The starting design is a 72-residue minibinder that rests a strand and a helix against its target, the transcription factor Pcc1 from Methanomicrobiales.

Target sequence: MSSPLRMPYEAVFEFKTPMAVRIFESVVPESEDMGRSFASVKLEGENRISLFVQAEDVSALRAALNTWLRLINIADEMQEVVNP

Starting design: QSLLEEFGVTEEELEEFLREEVVEGEDGELYTRFRLEVDGEEIAEVTLRPPDASSRRELRRFAIAQVAARLQ

Backbone model:
Amino acid sequence: MSSPLRMPYEAVFEFKTPMAVRIFESVVPESEDMGRSFASVKLEGENRISLFVQAEDVSALRAALNTWLRLINIADEMQEVVNP
Amino acid sequence: QSLLEEFGVTEEELEEFLREEVVEGEDGELYTRFRLEVDGEEIAEVTLRPPDASSRRELRRFAIAQVAARLQ
């Protein structure tokens, strides 16, 4: 009966970078999948980005974190090349 | 794809950069928190509920990936 807003497993990844705004804009279009997990990215000012993940079990948590952290790392690396 | 495989970071290296603690959240629940610091600067902080061993093991893998990315 509870809201789907809080699955049993939850992780918040907070990540300090001067490129936070640009990373956020790069990854936010990737949209969350609501299958066995939920993920969202939030901008915490100009120098901090948060990844919030909820999952039904530890396997789903691992998959979601693996995917989203890889996307964030790729976006961070591309800032060195593009620098818009 | 795992950044550990690209950079060869060991768990011993992870323990030098990663701090793990249990904290009480605003909801009164216990969480495991990982803080990743390089050269005295905090780069990332990860907070996990619930603080069971399986969830902590999975979270350490992602902390390893962040360390490997920063060592470049």

The binder's third strand pairs with a target strand: I43, E45, T47 and R49 make backbone hydrogen bonds to target K16, E14, V12 and E10, respectively. Its second helix presents E58, F62, Q66 and R70 to a helical face running from target V58 to D76. All structures here are modelled, and every effect on binding is computed from them rather than measured.

## Round 1

What is your best estimate: does F62L+R70L strengthen, weaken or preserve binding? It weakens it greatly, by this prediction.

On the starting helix, F62 lies against target L65, N66 and L69, and binder R70 forms a salt bridge with target D76. Leucine offers less surface than the ring and cannot replace the charge, so either loss could matter. The variant cannot be placed reliably, leaving its contacts unknown.

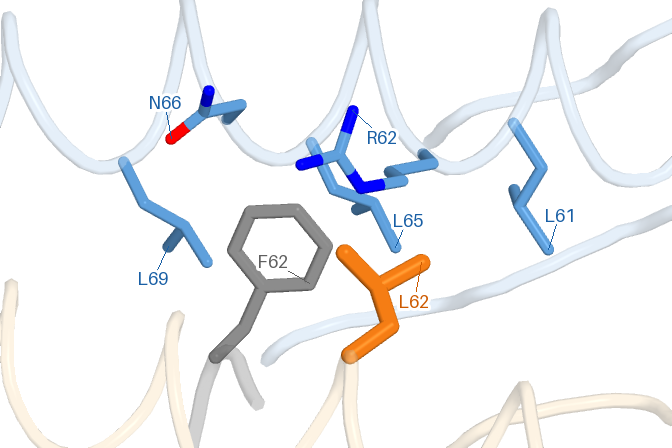
F62L overlaid on the earlier pose near target L65, N66 and L69, with the old side chain gray, the new one orange and target residues blue. Throughout, dashed lines are the polar contacts of just the one model drawn; the text goes by what most predictions agree on, which may be fewer bonds.

## Round 2

Is E45R+L48M+R49L+F62M a better binder than the working design, which is still the original? No, it is predicted to be far poorer.

No dependable arrangement emerges. Binder L48 only grazes the target, but its neighbour R49 forms a salt bridge with target E10 and hydrogen bonds to the backbone of target M7 and P8. A leucine side chain can do neither, which may outweigh any benefit from a positive charge facing target E14.

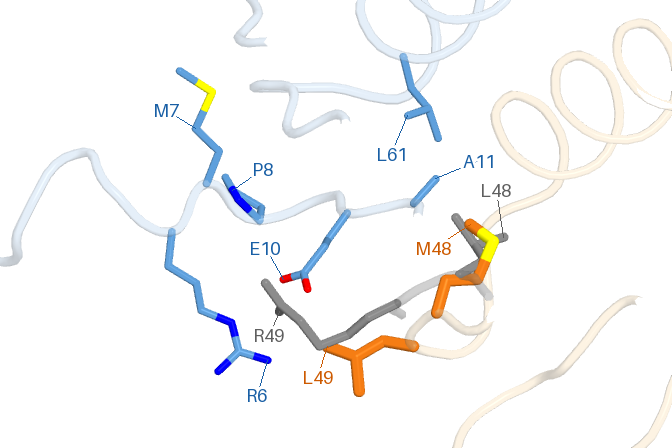
R49L and L48M overlaid on the earlier pose, near target M7, P8, E10 and A11.

## Round 3

Does R49E+F62M improve binding, or is it a liability? It is a serious liability, as computed.

Glutamate puts a negative charge where the binder's arginine pairs with target E10, and flexible methionine replaces the ring lying on target L65 and L69. Both are plausible costs, but with no trustworthy placement we cannot see how either plays out.

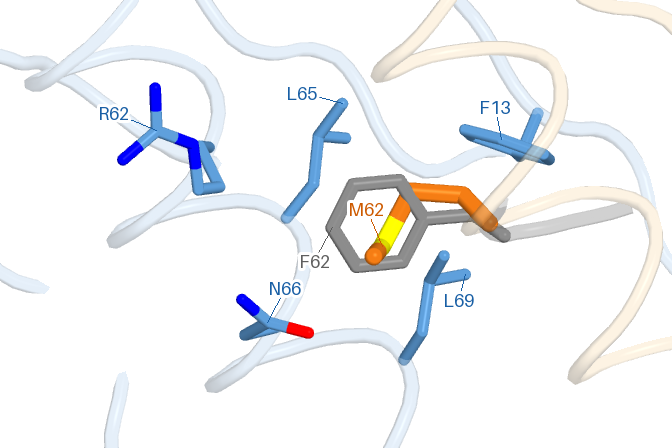
F62M with target F13, R62, L65, N66 and L69.

## Round 4

What happens to affinity when we introduce E42T+E45D+F62L+Q66A? Predicted affinity falls steeply.

On the binder's strand, E42 has little contact to lose, and aspartate at 45 keeps a negative charge near target E14. Suspicion therefore leans toward the helix, where the ring goes and alanine cannot make glutamine's hydrogen bond to target N73. How this variant would sit is unresolved.

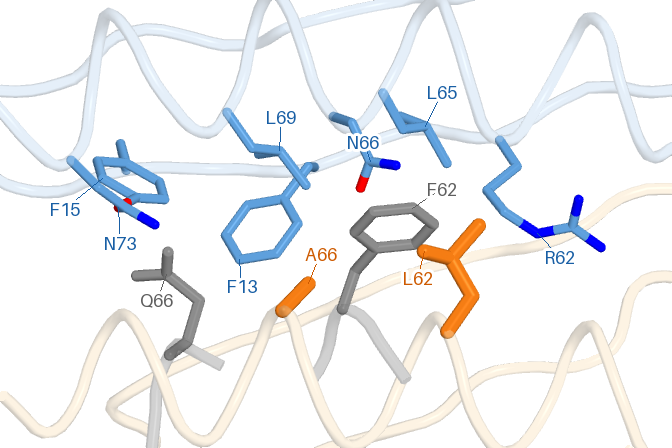
F62L and Q66A with target L65, N66, L69 and N73.

## Round 5

Should we expect Q1W+D52L+F62Y+Q66H to leave binding intact, or change it? Expect it to change, much for the worse.

Binder Q1 has no lasting contact, and D52 merely brushes target Y9. Tyrosine might push a hydroxyl toward target L65 and L69, and histidine might miss the bond to target N73. These remain guesses, since no convincing complex forms in the model.

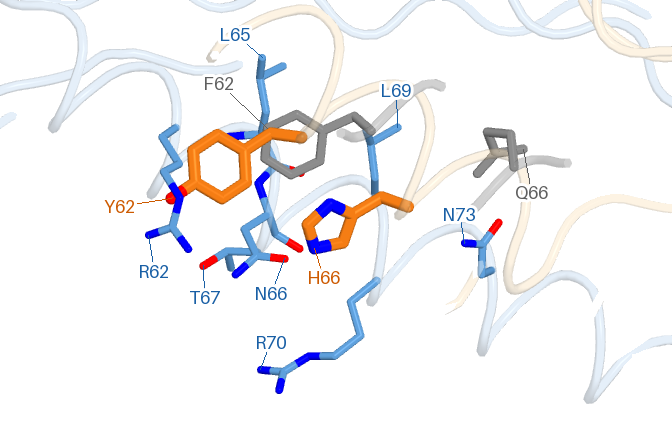
F62Y and Q66H overlaid on the earlier pose, near target L65, N66, L69 and N73.

## Round 6

Would you estimate that D52P+F62I strengthens, weakens or preserves binding? It weakens it sharply, by this estimate.

The binder's position becomes uncertain. Branched isoleucine may cover target L65 and L69 less well than phenylalanine does, but proline also restricts the loop leading into the binder's helix, so we cannot blame the lost ring alone.

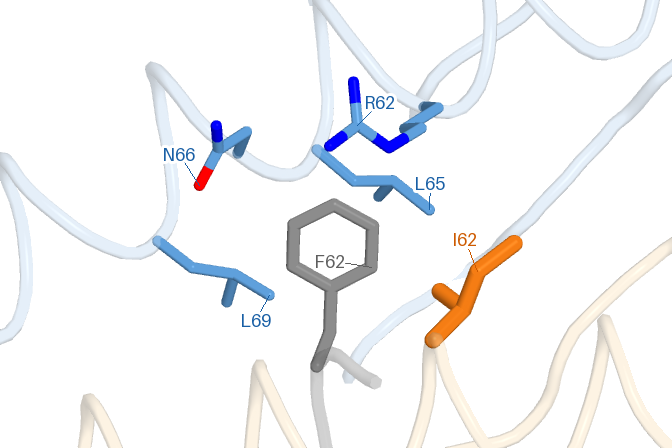
F62I overlaid on the earlier pose, near target R62, L65, N66 and L69.

## Round 7

Does Y31F+E45H+E58G+Q66T make a better binder than the working design? No, the prediction is a much poorer one.

The binder gives up the hydroxyl that bonds to target R6, the carboxylate that pairs with target R62, and the glutamine that reaches target N73. Glycine also tends to destabilize helices. Without a reliable fit, we cannot tell what histidine does opposite target E14.

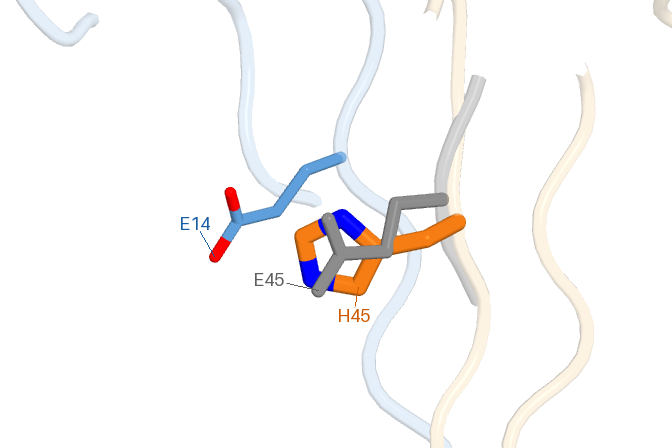
E45H beside target E14.

## Round 8

Is P50A+Q66K an improvement or a liability? It improves predicted binding by a wide margin.

Binder K66 trades glutamine's bond to target N73 for one to target N66, and lies along target L69. Lysine plausibly suits this spot because it has a long hydrocarbon stem and a polar tip. Binder A50 keeps proline's contact with target Y9, while binder P51 now rests on target P8 and Y9, and binder D52 hydrogen bonds to that tyrosine. Removing a proline may let the loop settle.

Binder F62 loses touch with target L69, but binder R61 also no longer sits close to the like-charged target R62. We cannot divide the credit, and both changes enter the working design.

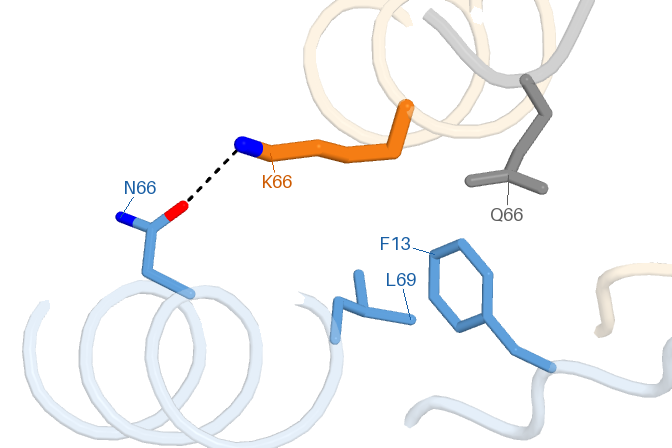
Q66K with target F13, N66 and L69, the old binder overlaid on the new pose.

## Round 9

Where does affinity go with E29T+E45I+E58S+L59K? It drops a long way in the prediction.

In the working design, E29 and E58 form salt bridges with target R6 and R62, respectively, while binder L59 nestles against target V58 and L61. Removing those acids and putting a charge on a hydrophobic patch could each explain why no clear binding arrangement appears.

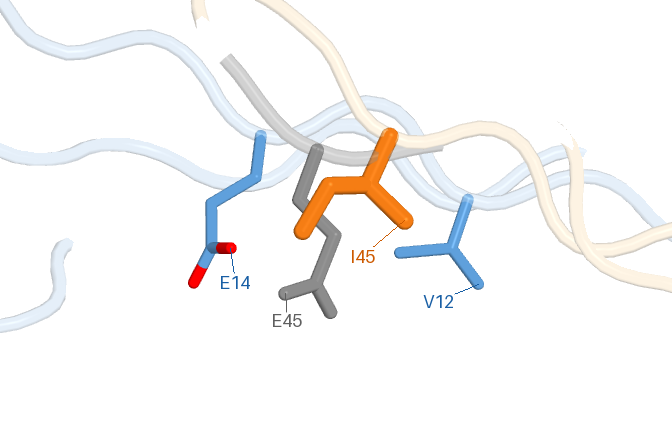
E45I with target V12 and E14.

## Round 10

Will S55A+R70L leave binding intact, or change it? It leaves predicted binding about intact.

Alanine touches target Y9 and V58 just as serine does. Binder L70 loses the salt bridge to target D76, but stays against target F15 and also meets N73. That bridge therefore looks dispensable here. Neither change is carried forward from this round.

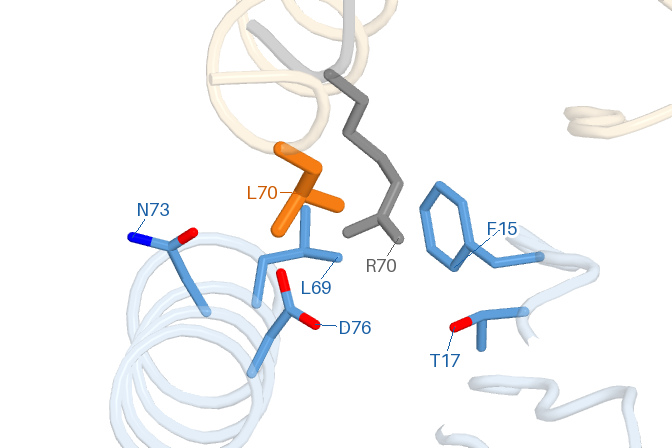
R70L with target F15, N73 and D76.

## Round 11

By your estimate, does I43F+E45W strengthen, weaken or preserve binding? It weakens it, by the computed estimate.

Both positions keep their backbone bonds, to target K16 and E14. Tryptophan removes a like-charge pairing and leans on target E14, while binder S55 slips away from target V58. Bulky rings may fit this strand awkwardly, though the contacts do not clearly explain the loss.

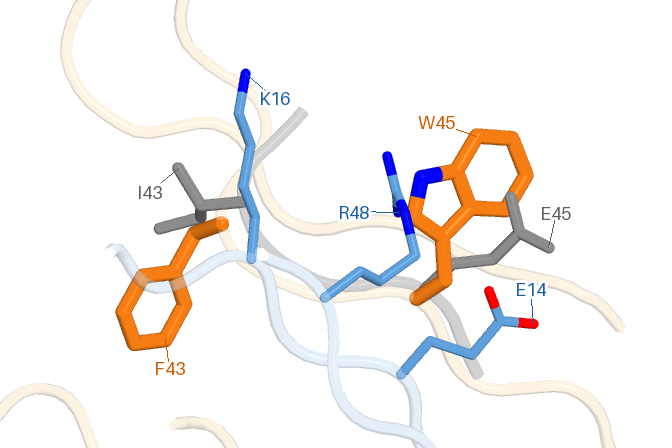
E45W and I43F with target E14, K16 and R48.

## Round 12

Is the D27Y+Y31F+F62I+V67L version better than the working design? No, they are predicted to be roughly on par.

Binder positions 27 and 31 lose their polar links to target R6. Binder I62 keeps only target R62 among the ring's partners, and binder L67 scarcely reaches target F13. New contacts may compensate: binder S55 bonds to target Y9, and binder K66 meets target F13. So phenylalanine at 62 is not indispensable in this setting, although none of these changes is kept.

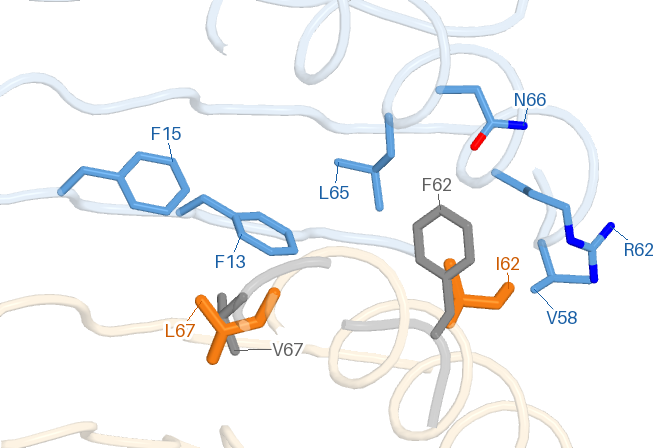
F62I and V67L with target F13, F15, R62, L65 and N66.

## Round 13

Does E29D+R49E help binding, or is it a liability? It is a major predicted liability.

Aspartate keeps the charge that pairs with target R6, though with shorter reach. Glutamate at binder 49 is the more drastic change, since it would repel target E10 and cannot donate hydrogen bonds to the backbone of target M7 and P8. It is the likelier cause, though no credible structure is available to check.

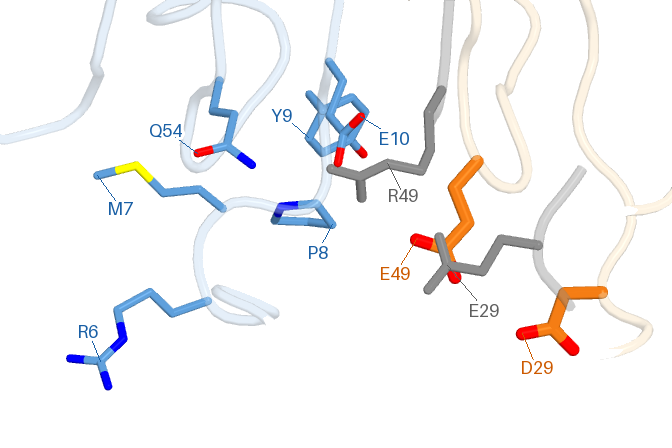
R49E and E29D with target R6, M7, P8 and E10.

## Round 14

What does R49W+K66H do to affinity? Computed affinity falls heavily.

The binder shifts. Its W49 lies across target E10, A11 and V12, with its backbone now bonded to V12 instead of E10, and arginine's polar network is gone. Binder H66 leaves target N66 and L69 for F15 and N73. Fresh contacts appear, but they apparently do not repay the disturbed strand pairing.

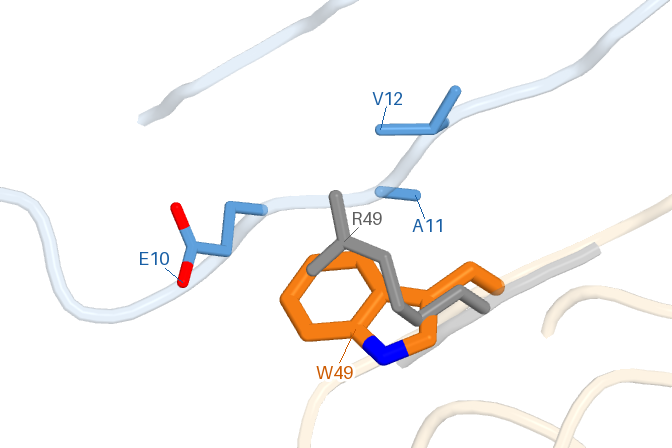
R49W with target E10, A11 and V12, the old binder overlaid on the new pose.

## Round 15

Should binding survive R49M+A50R+D52K+E58R unchanged? No, expect it to become far worse.

Methionine cannot pair with target E10, long positive side chains replace the loop residues that meet target Y9, and binder 58 now carries the same charge as its former partner, target R62. Any of these could be why the model finds no settled way to dock.

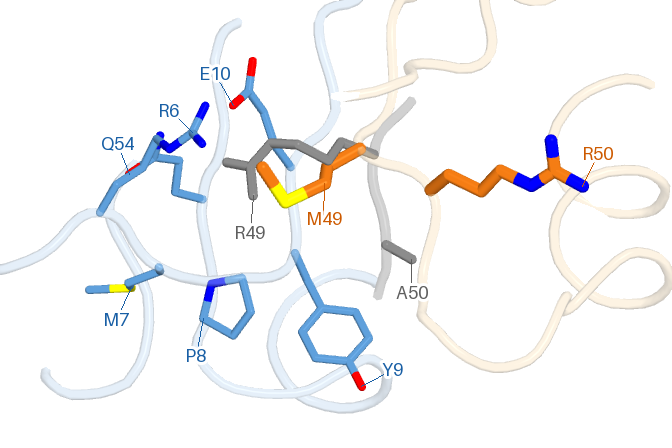
R49M and A50R overlaid on the earlier pose, near target M7, P8, Y9 and E10.

## Round 16

What is your estimate for A44Y+P51F: stronger, weaker or preserved binding? Much weaker, according to the prediction.

Binder A44 fits against target F15, and tyrosine spreads onto target F13 too. Binder F51 loses proline's close fit on target P8 and Y9. The binder moves, and its R49 lets go of the target M7 backbone, suggesting that at least one larger ring does not fit the original arrangement.

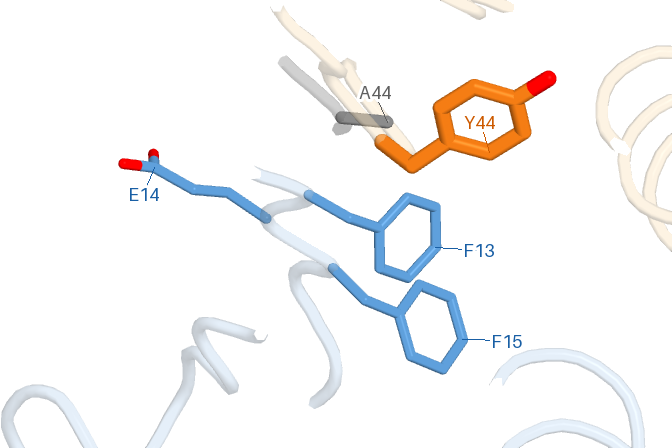
A44Y with target F13, E14 and F15.

## Round 17

Would E45H+F62W improve binding or prove a liability? It is a liability, as modelled.

Histidine adds a hydrogen bond to target E14. Tryptophan keeps phenylalanine's partners, reaches target L69 and bonds to target N66, while binder A63 loses contact with target F13. These mostly attractive contacts do not explain the decline, a reminder that added contacts need not add up to a better design.

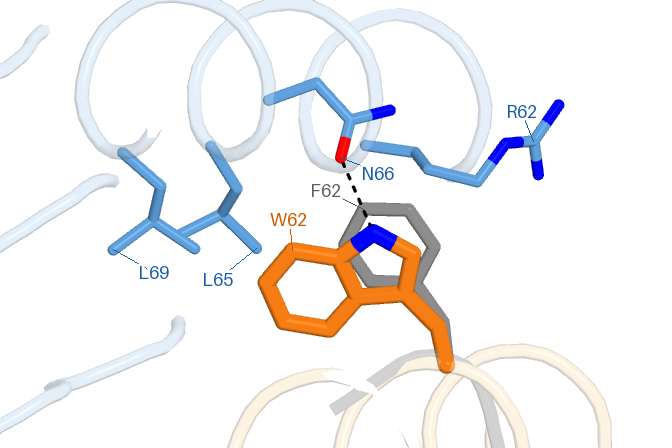
F62W with target R62, L65, N66 and L69.

## Round 18

How does affinity respond to V22T+V23I+E45K+R70L? Predicted affinity rises.

Binder K45 keeps the backbone bond to target E14 and replaces repulsion with a salt bridge. Binder L70 stays on target F15 but gives up target D76, and binder V67 leaves target F13. Meanwhile, binder L3 arrives against target F15, N73 and D76.

Binder positions 22 and 23 make no sustained contact before or after. The new charge pair is an appealing explanation, though it is not isolated, and all four changes join the working design.

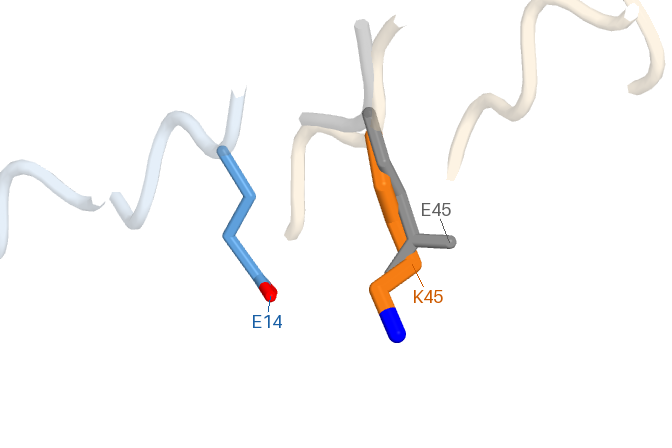
E45K beside target E14.

## Round 19

Should we expect E42T+K45E to leave binding intact, or change it? Expect a change for the worse.

Glutamate restores the repulsion with target E14, and threonine exchanges a salt bridge to target R48 for a backbone hydrogen bond. Binder L3 loses target F15 and N73, and binder Y31 loses target R6. This supports a role for lysine at 45, although the accompanying change prevents a clean test.

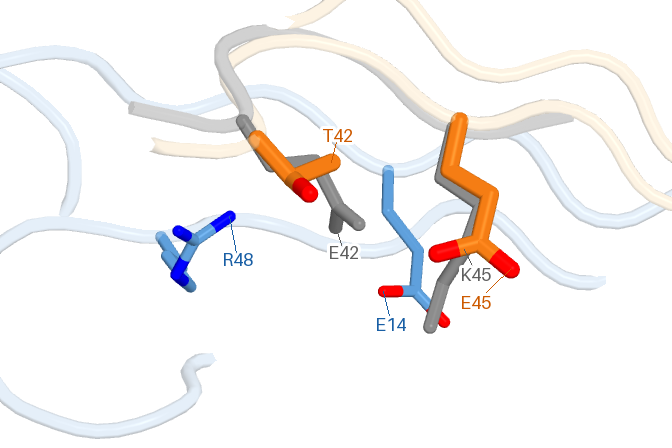
K45E and E42T with target E14 and R48.

## The resulting design

The best design overall comes from round 18. It carries V22T+V23I+E45K+P50A+Q66K+R70L and is predicted to bind far better than the start, with a confidently modelled interface.

Final sequence: QSLLEEFGVTEEELEEFLREETIEGEDGELYTRFRLEVDGEEIAKVTLRAPDASSRRELRRFAIAKVAALLQ

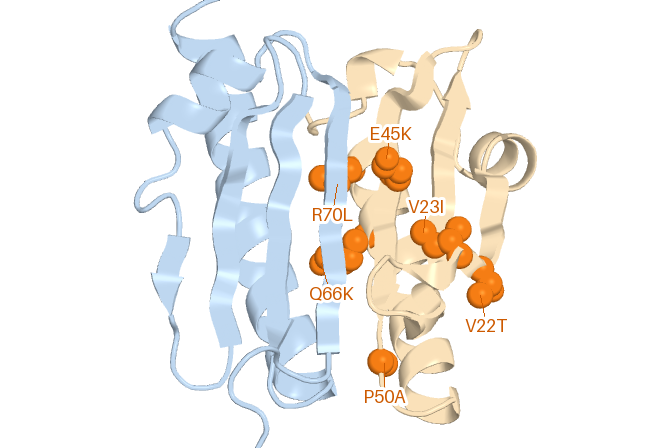
The whole final complex, with the target pale blue, the binder pale orange and side chains that differ from the start as orange spheres.

What, then, does this target want? The predictions favor a binder strand, positions 43 to 49, paired in register with target K16 to E10. Arginine suits binder 49, where it reaches both target E10 and the neighbouring loop backbone, and every variant replacing it fares far worse. Lysine is favored at binder 45, opposite target E14, although arginine there does not rescue a variant altered at other interface sites.

In the binder's loop, the predictions favor compact A50 and P51 against target Y9. Along its helix, they favor an acid at 58 for target R62, a hydrophobic residue at 59 for target V58 and L61, and lysine at 66 for target N66 and L69. Phenylalanine is the best-supported choice at binder 62, with isoleucine tolerated in one combination, while binder 70 can cover target F15 without a charge.

Because the changes always come in groups, these preferences are inferences. On that footing, the predictions argue against like charges facing target E10, E14 or R62, and against bulky rings added along the pairing strand and the loop that follows it.